The target is acylphosphatase from Ruminococcus.

Target sequence: MLTKRKTIRRAYRFYGRVQAVGFRWQARTAAQHYGATGWVRNEYDDSVSMEIQATADVIDEVIAAIRRGTYIRIDRMEVRELATDPEERGFRVRY

Starting nanobody sequence: QVQLVESGGGLVQAGGSLRLSCAASGSLSGIKSMGWYRQAPGKQRELVAAIYSGGILAYADSVKGRFTLSRDNAKNTVYLQMNSLKPEDTAVYYCNVKLAQDYWGQGTQVTVSS

Structure prediction before any mutation:
Amino acid sequence: MLTKRKTIRRAYRFYGRVQAVGFRWQARTAAQHYGATGWVRNEYDDSVSMEIQATADVIDEVIAAIRRGTYIRIDRMEVRELATDPEERGFRVRY
Amino acid sequence: QVQLVESGGGLVQAGGSLRLSCAASGSLSGIKSMGWYRQAPGKQRELVAAIYSGGILAYADSVKGRFTLSRDNAKNTVYLQMNSLKPEDTAVYYCNVKLAQDYWGQGTQVTVSS
């Protein structure tokens, strides 16, 4: 039987019109729908930080869902690969 | 139905520069993203830089400020300008184009000596 796709973990930093536009709600809602774990947080420089753990396809779907937010405009992302945390559960907003 | 031709790799001393190019041809309607991944021995393949539909740029944190991705839409070509190269940048670099499925180049070796 083929092995399933590998779970990975990534840190993102999103720049653009990303605070006060429902970004964190969209991120949590999409992550919970697709079963991704991690967290999302506003930063003082008006960016949003997110750590997300899932397969690459699921992460792509979560980001696509965020981009569909009516008032959200992502202009640029910074990405870093992280070690996975197999004990992590859920996806939450951090402050 | 998509072909990718990579060029520009090689051996360079630390602090040097290289420019990678990737020319795409074939059925290119509906591109979701174009960009570069890299893989060093014993490590997983990681995103280096990509441009998504709508013009969103993504860069690996480790290359931010040193690498610049650009695209020539008329030629369906993406370029990766790699400045201030470090030995840690040594890897095989793969062009990637995402449509309904992923397409990958054959890879080009970049080796940065100290």
């Amino acid at each position: 039987m083929l092995t399933k796709r590998k779970t990975i973990r990534r840190a993102y930093r999103f720049y653009g019109r990303v605070q006060a536009v429902g970004f964190r709600w969209q991120a949590r809602t999409a992550a919970q729908h697709y079963g991704a774990t991690g967290w999302v947080r506003n930063e003082y420089d008006d960016s949003v930080s997110m750590e997300i753990q899932a397969t690459a396809d699921v992460i792509d779907e979560v980001i696509a869902a965020i981009r569909r937010g009516t008032y959200i405009r992502i202009d640029r992302m910074e990405v870093r690969e992280l070690a996975t945390d197999p004990e992590e559960r859920g996806f939450r907003v951090r402050y | 139905q998509v072909q990718l031709v990579e060029s520009g790799g090689g051996l360079v001393q630390a602090g040097g520069s290289l420019r990678l190019s990737c020319a795409a041809s074939g059925s290119l309607s509906g591109i979701k993203s174009m960009g570069w991944y890299r893989q060093a021995p014993g490590k997983q393949r990681e995103l280096v830089a990509a441009i998504y539909s709508g013009g969103i740029l993504a860069y690996a944190d480790s290359v931010k400020g040193r690498f610049t991705l650009s695209r020539d839409n008329a030629k369906n070509t993406v370029y990766l300008q790699m400045n201030s190269l470090k030995p840690e940048d040594t890897a095989v670099y793969y062009c990637n184009v995402k449509l309904a499925q992923d397409y990958w180049g054959q890879g080009t070796q970049v080796t940065v000596s100290s």

All structures and binding effects described here are computed predictions, and nothing has been measured.

The first step is D102R (numbered sequentially along the chain), at a binder CDR3 aspartate with no stable target contact. Predicted affinity is essentially unchanged, so the starting design remains the parent sequence. The arginine forms a salt bridge with target D60, which apparently adds little in this setting.

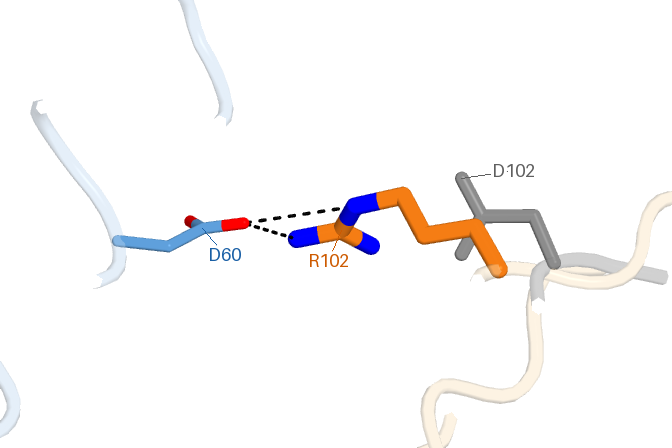
D102R is shown beside target D60, with the old side chain in gray, the new one in orange and the target in blue. Dashes in these pictures mark polar contacts in a single prediction; the discussion ignores those that don't recur across predictions.

A58L enlarges a CDR2 alanine that rests against target M77. The modelled interaction gets weaker, and alanine stays. The variant cannot be placed reliably on the target, so there are no contacts to explain the loss.

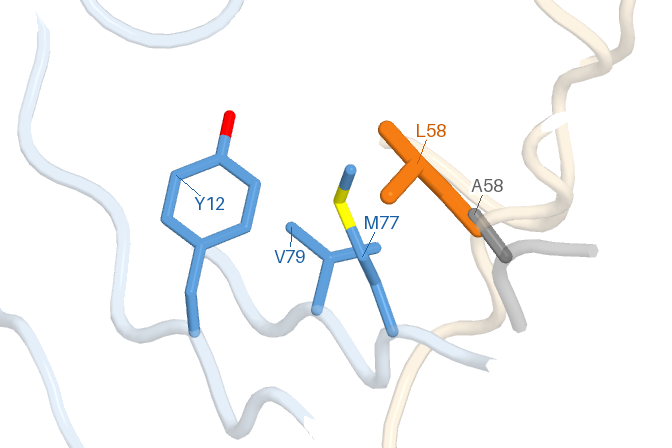
A58L is shown with target Y12, M77 and V79.

L57W changes the neighbouring CDR2 leucine, whose backbone hydrogen-bonds to that of target M77. By the model, this variant is less likely to bind, and it is set aside. Its binding geometry is uncertain; the bulky indole may be hard to accommodate while the backbones stay paired.

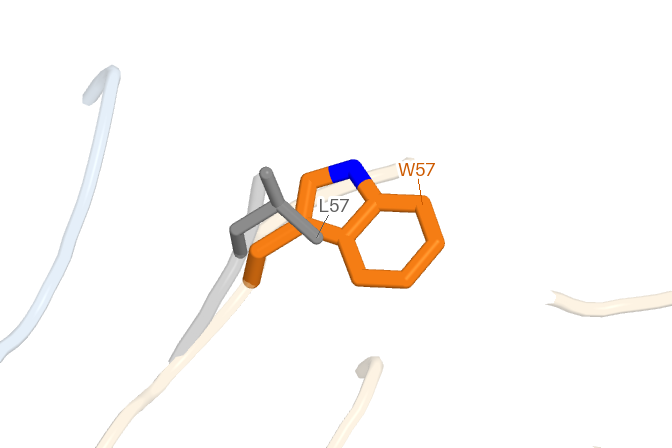
L57W is shown with no target residue near enough to draw.

L57I replaces the same leucine, backbone partner of target M77, with its isomer. Predicted affinity is lower and leucine is retained. No dependable complex emerges, but since the two residues match in size, side-chain shape may matter here.

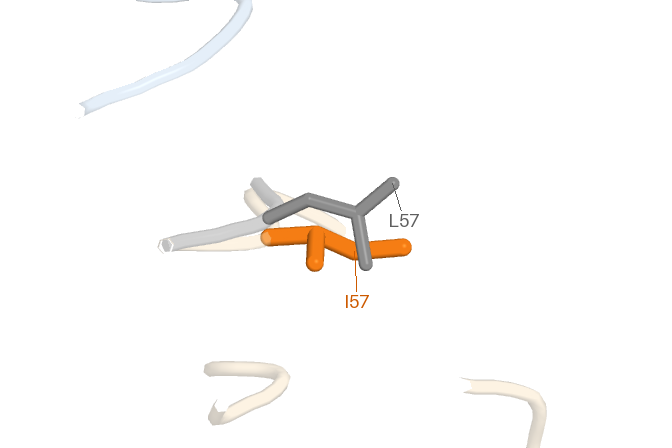
L57I is shown without target residues, none being close enough.

In CDR1, S33I puts a hydrophobic side chain in place of a serine that has no lasting contact with the target. The modelled interaction gets stronger, and S33I enters the parent sequence. The isoleucine only grazes target D60, but the binder's framework gains contacts: Y37 hydrogen-bonds to target R10, L47 makes a backbone hydrogen bond with target E81, and D61 forms a salt bridge with target R80. The benefit is therefore probably indirect, arising from how the whole nanobody sits.

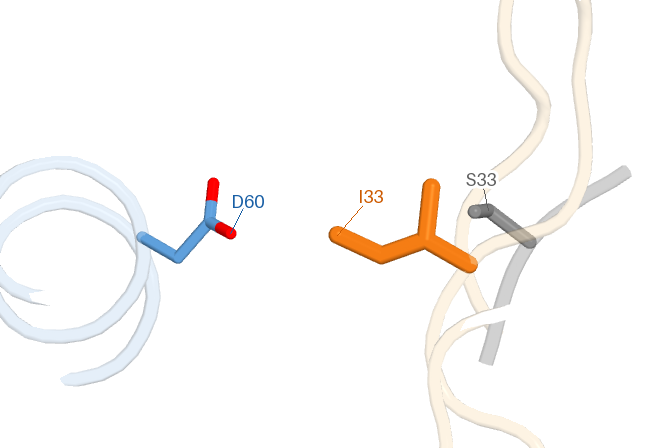
S33I is shown next to target D60.

I56S makes a CDR2 position small and polar where isoleucine lies against target R67 and I74. Predicted affinity is lower than for the parent sequence, which keeps isoleucine. Serine still touches target I74 but loses R67, and the hydrogen bonds from binder Y37 and L47 disappear. The isoleucine's nonpolar bulk seems to help steady the wider interface.

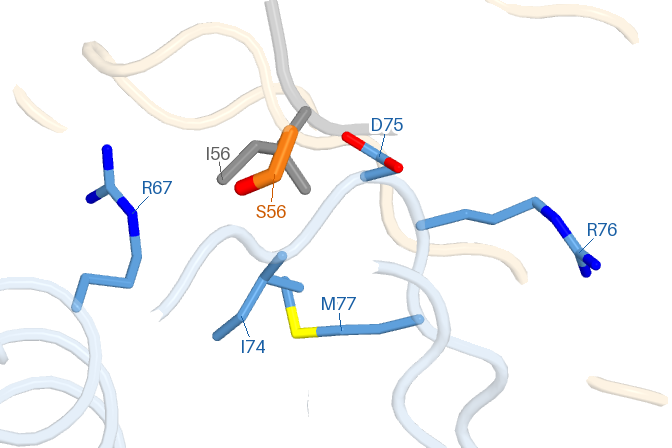
I56S is shown among target R67, I74, D75, R76 and M77.

L57I is now made alongside S33I, at the leucine that pairs with the main chain of target M77. The model finds the variant less likely to bind, and it is dropped. The backbone hydrogen bond survives, so the contacts do not account for the result. Branching next to the backbone might subtly alter the conformation of CDR2.

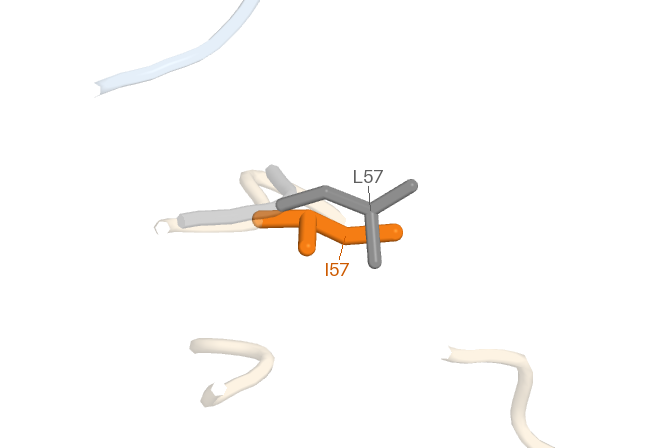
L57I is shown alone, as no target residue lies close enough to draw.

I56P introduces proline at the binder isoleucine that contacts target R67 and I74. The modelled interaction becomes much weaker, and the change is discarded. The variant has no well-defined placement. Proline restricts the backbone and lacks an amide hydrogen, which could distort the adjoining segment that pairs with the target's strand.

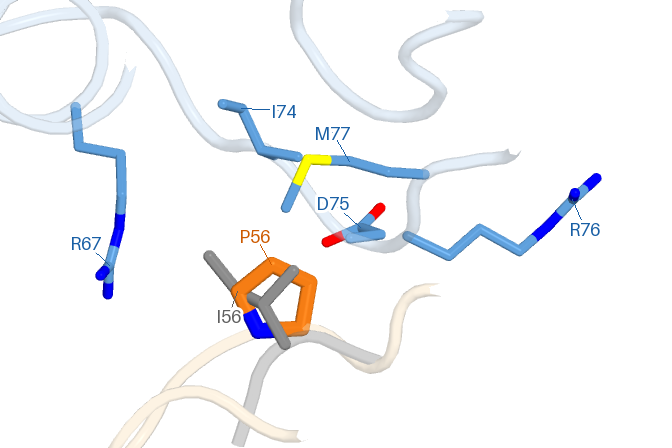
I56P is laid onto the parent sequence's pose, near target R67, I74 and M77.

Y52K exchanges a CDR2 tyrosine, which leans on target M77, for lysine. Predicted affinity is far lower, so tyrosine remains. Without a trustworthy complex the cause is conjectural, but lysine removes an aromatic face suited to methionine and may bring positive charge near target R67.

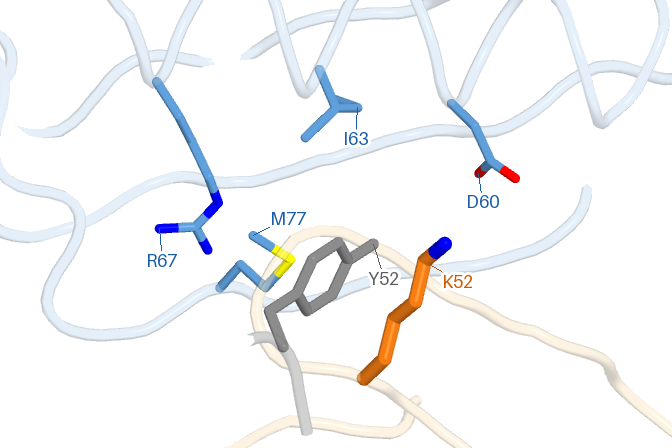
Y52K is shown with target D60, I63, R67 and M77.

K98N alters a CDR3 lysine that, in the parent sequence, forms salt bridges with target D57 and D60 and lies against the latter. The variant is much less likely to bind, by the model, and is not kept. No reliable arrangement is found for it. Short, neutral asparagine presumably cannot replace a positive charge facing this acidic stretch of helix.

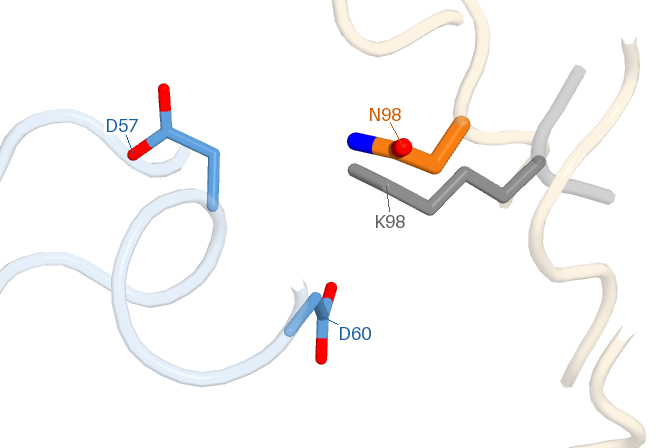
K98N is shown with target D57 and D60.

I56Y places an aromatic ring where the binder's isoleucine meets target R67 and I74. Predicted affinity drops sharply, leaving the parent sequence as it is. The new contacts cannot be assigned with confidence. Taken with serine and proline, tyrosine suggests that this site prefers a medium-sized aliphatic residue that leaves the backbone unconstrained.

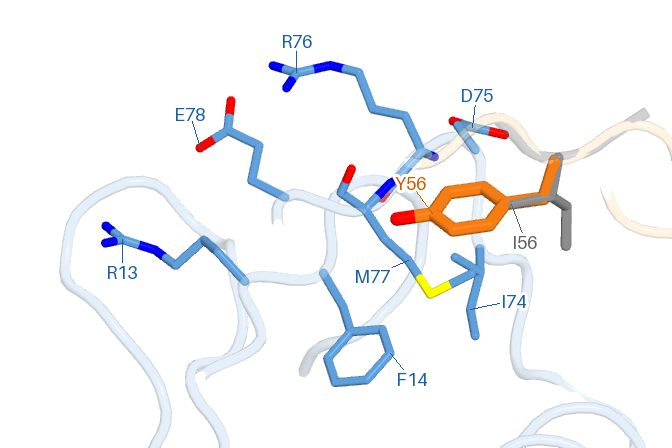
I56Y is laid onto the parent sequence's pose, near target R13, F14 and I74 through E78.

D102R is next applied to the parent sequence carrying S33I, in which the binder's aspartate sits near the like charge of target D57. Predicted affinity is higher, and the change is carried forward. Arginine forms salt bridges with both D57 and D60 of the target, plausibly turning repulsion into attraction. The same change was neutral in the first step, so S33I appears to position CDR3 where the charge can be useful.

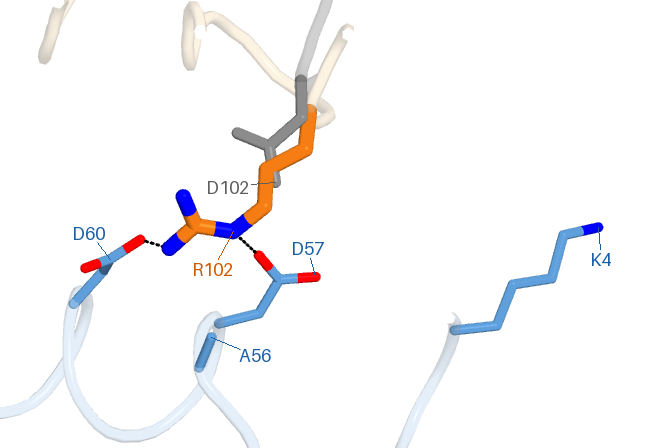
D102R is shown with target K4, A56, D57 and D60.

R102Y substitutes tyrosine for the arginine that bridges target D57 and D60. The modelled interaction weakens, and arginine is retained. Tyrosine lies against target K4, A56 and D57, and hydrogen-bonds to target D60 and the backbone of A56. These neutral contacts seem to be worth less than the charge pairing they replace.

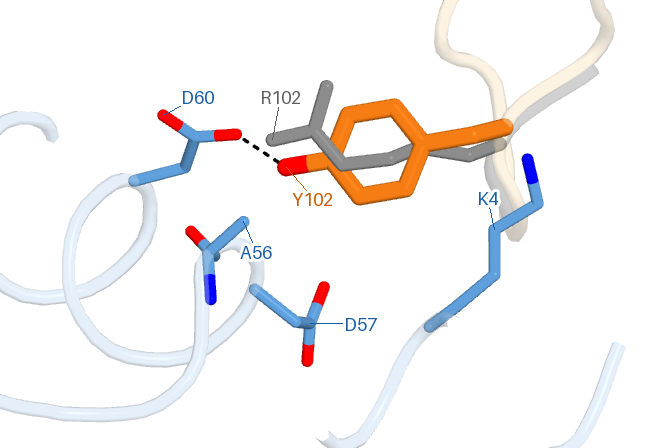
R102Y is shown beside target K4, A56, D57 and D60.

R102K offers a different cation in place of the same arginine, the partner of target D57 and D60. By the model, binding is far less likely, and the change is rejected. Lysine pairs only with target D60, and binder I33 loses its touch on that residue. Charge alone appears insufficient: arginine's broad guanidinium group probably spans the two carboxylates more readily than a single amine.

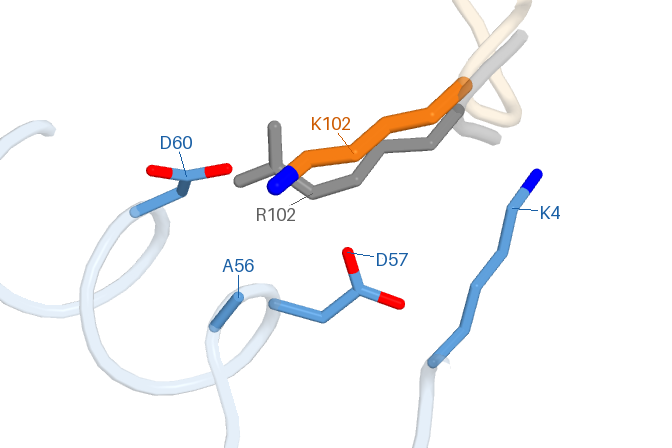
R102K is shown near target K4, A56, D57 and D60.

A58L is made with S33I and D102R present, replacing the CDR2 alanine that touches target M77. The modelled interaction gets much stronger, and leucine joins the parent sequence. It reaches target Y12, M77 and V79, likely covering a hydrophobic patch on the sheet that alanine is too small to fill, although binder I33 loses contact with target D60. Because A58L was unfavorable in the starting design, its benefit seems to depend on one or both earlier changes.

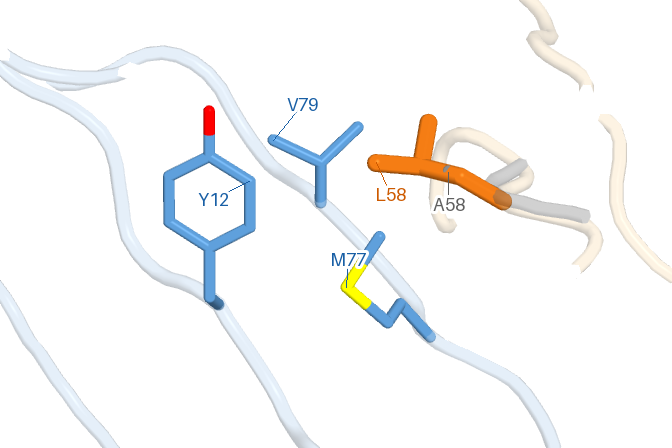
A58L is shown against target Y12, M77 and V79.

L58M swaps that leucine, in contact with target Y12, M77 and V79, for an unbranched side chain. Predicted affinity is much lower, and leucine stays. Methionine touches the same residues, and binder Y52 even gains contacts with target I63 and R67, so the contacts leave the loss unexplained. Leucine may fit the patch more snugly, with less flexibility to give up.

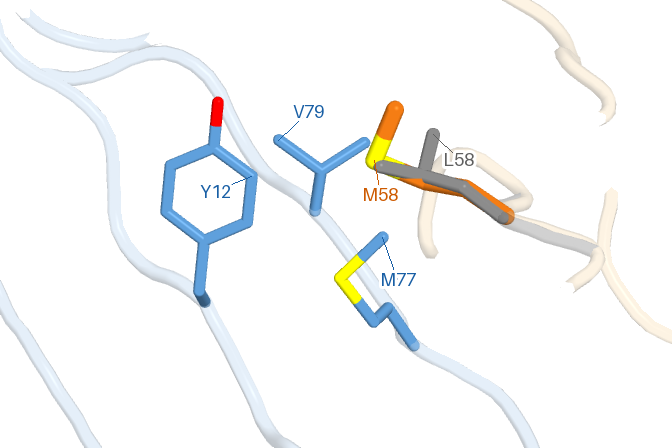
L58M is shown with target Y12, M77 and V79.

Y59K replaces a CDR2 tyrosine whose main chain hydrogen-bonds to those of target M77 and V79. The result is a far weaker modelled interaction, and the change is not adopted. Lysine preserves the backbone bonds, so the cause lies beyond these contacts; the ring may support the nanobody's own structure in this segment.

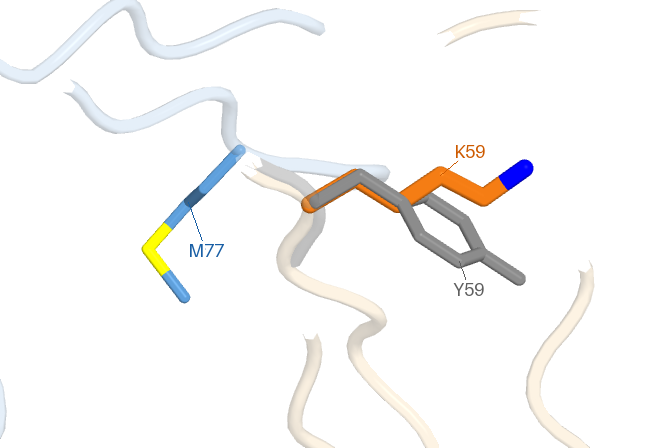
Y59K is shown beside target M77.

The best design overall is S33I/A58L/D102R, with a confidently modelled interface and far higher predicted affinity than the starting nanobody.

Final sequence: QVQLVESGGGLVQAGGSLRLSCAASGSLSGIKIMGWYRQAPGKQRELVAAIYSGGILLYADSVKGRFTLSRDNAKNTVYLQMNSLKPEDTAVYYCNVKLAQRYWGQGTQVTVSS

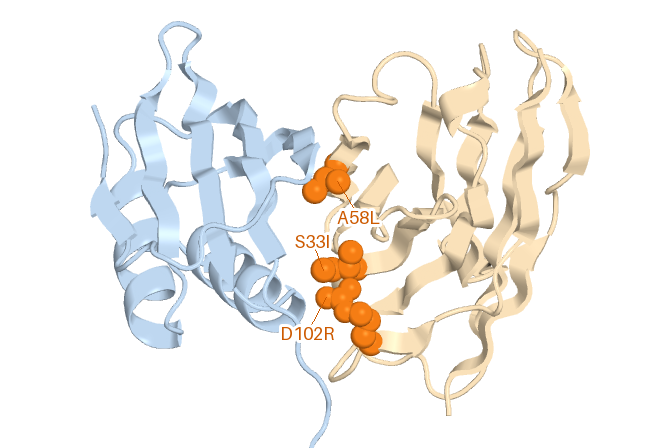
The final complex is shown with the target in pale blue, the binder in pale orange and the side chains of S33I/A58L/D102R as orange spheres.

The predictions favor a binder that pairs its backbone with the target strand at M77 and V79, here through binder L57, Y59 and D61, and surrounds that pairing with well-fitted hydrophobic side chains. In the binder, this means leucine at 58 over target Y12, M77 and V79, isoleucine at 56 against target R67, I74, R76 and M77, and tyrosine at 52 on target M77. The target's acidic D57 and D60 call for positive partners that reach both, supplied by binder K98 and R102. Isoleucine at binder position 33 appears to help indirectly, bringing framework contacts with target R10, R80 and E81, while binder K64 pairs with target E78.

The predictions disfavor neutral residues at binder positions 98 and 102, lysine at 52, 59 or 102, serine, proline or tyrosine at 56, and tryptophan at 57. Even the conservative L57I and L58M lower predicted affinity. They also favor revisiting changes as the interface develops, since D102R and A58L help only in the later parent sequences.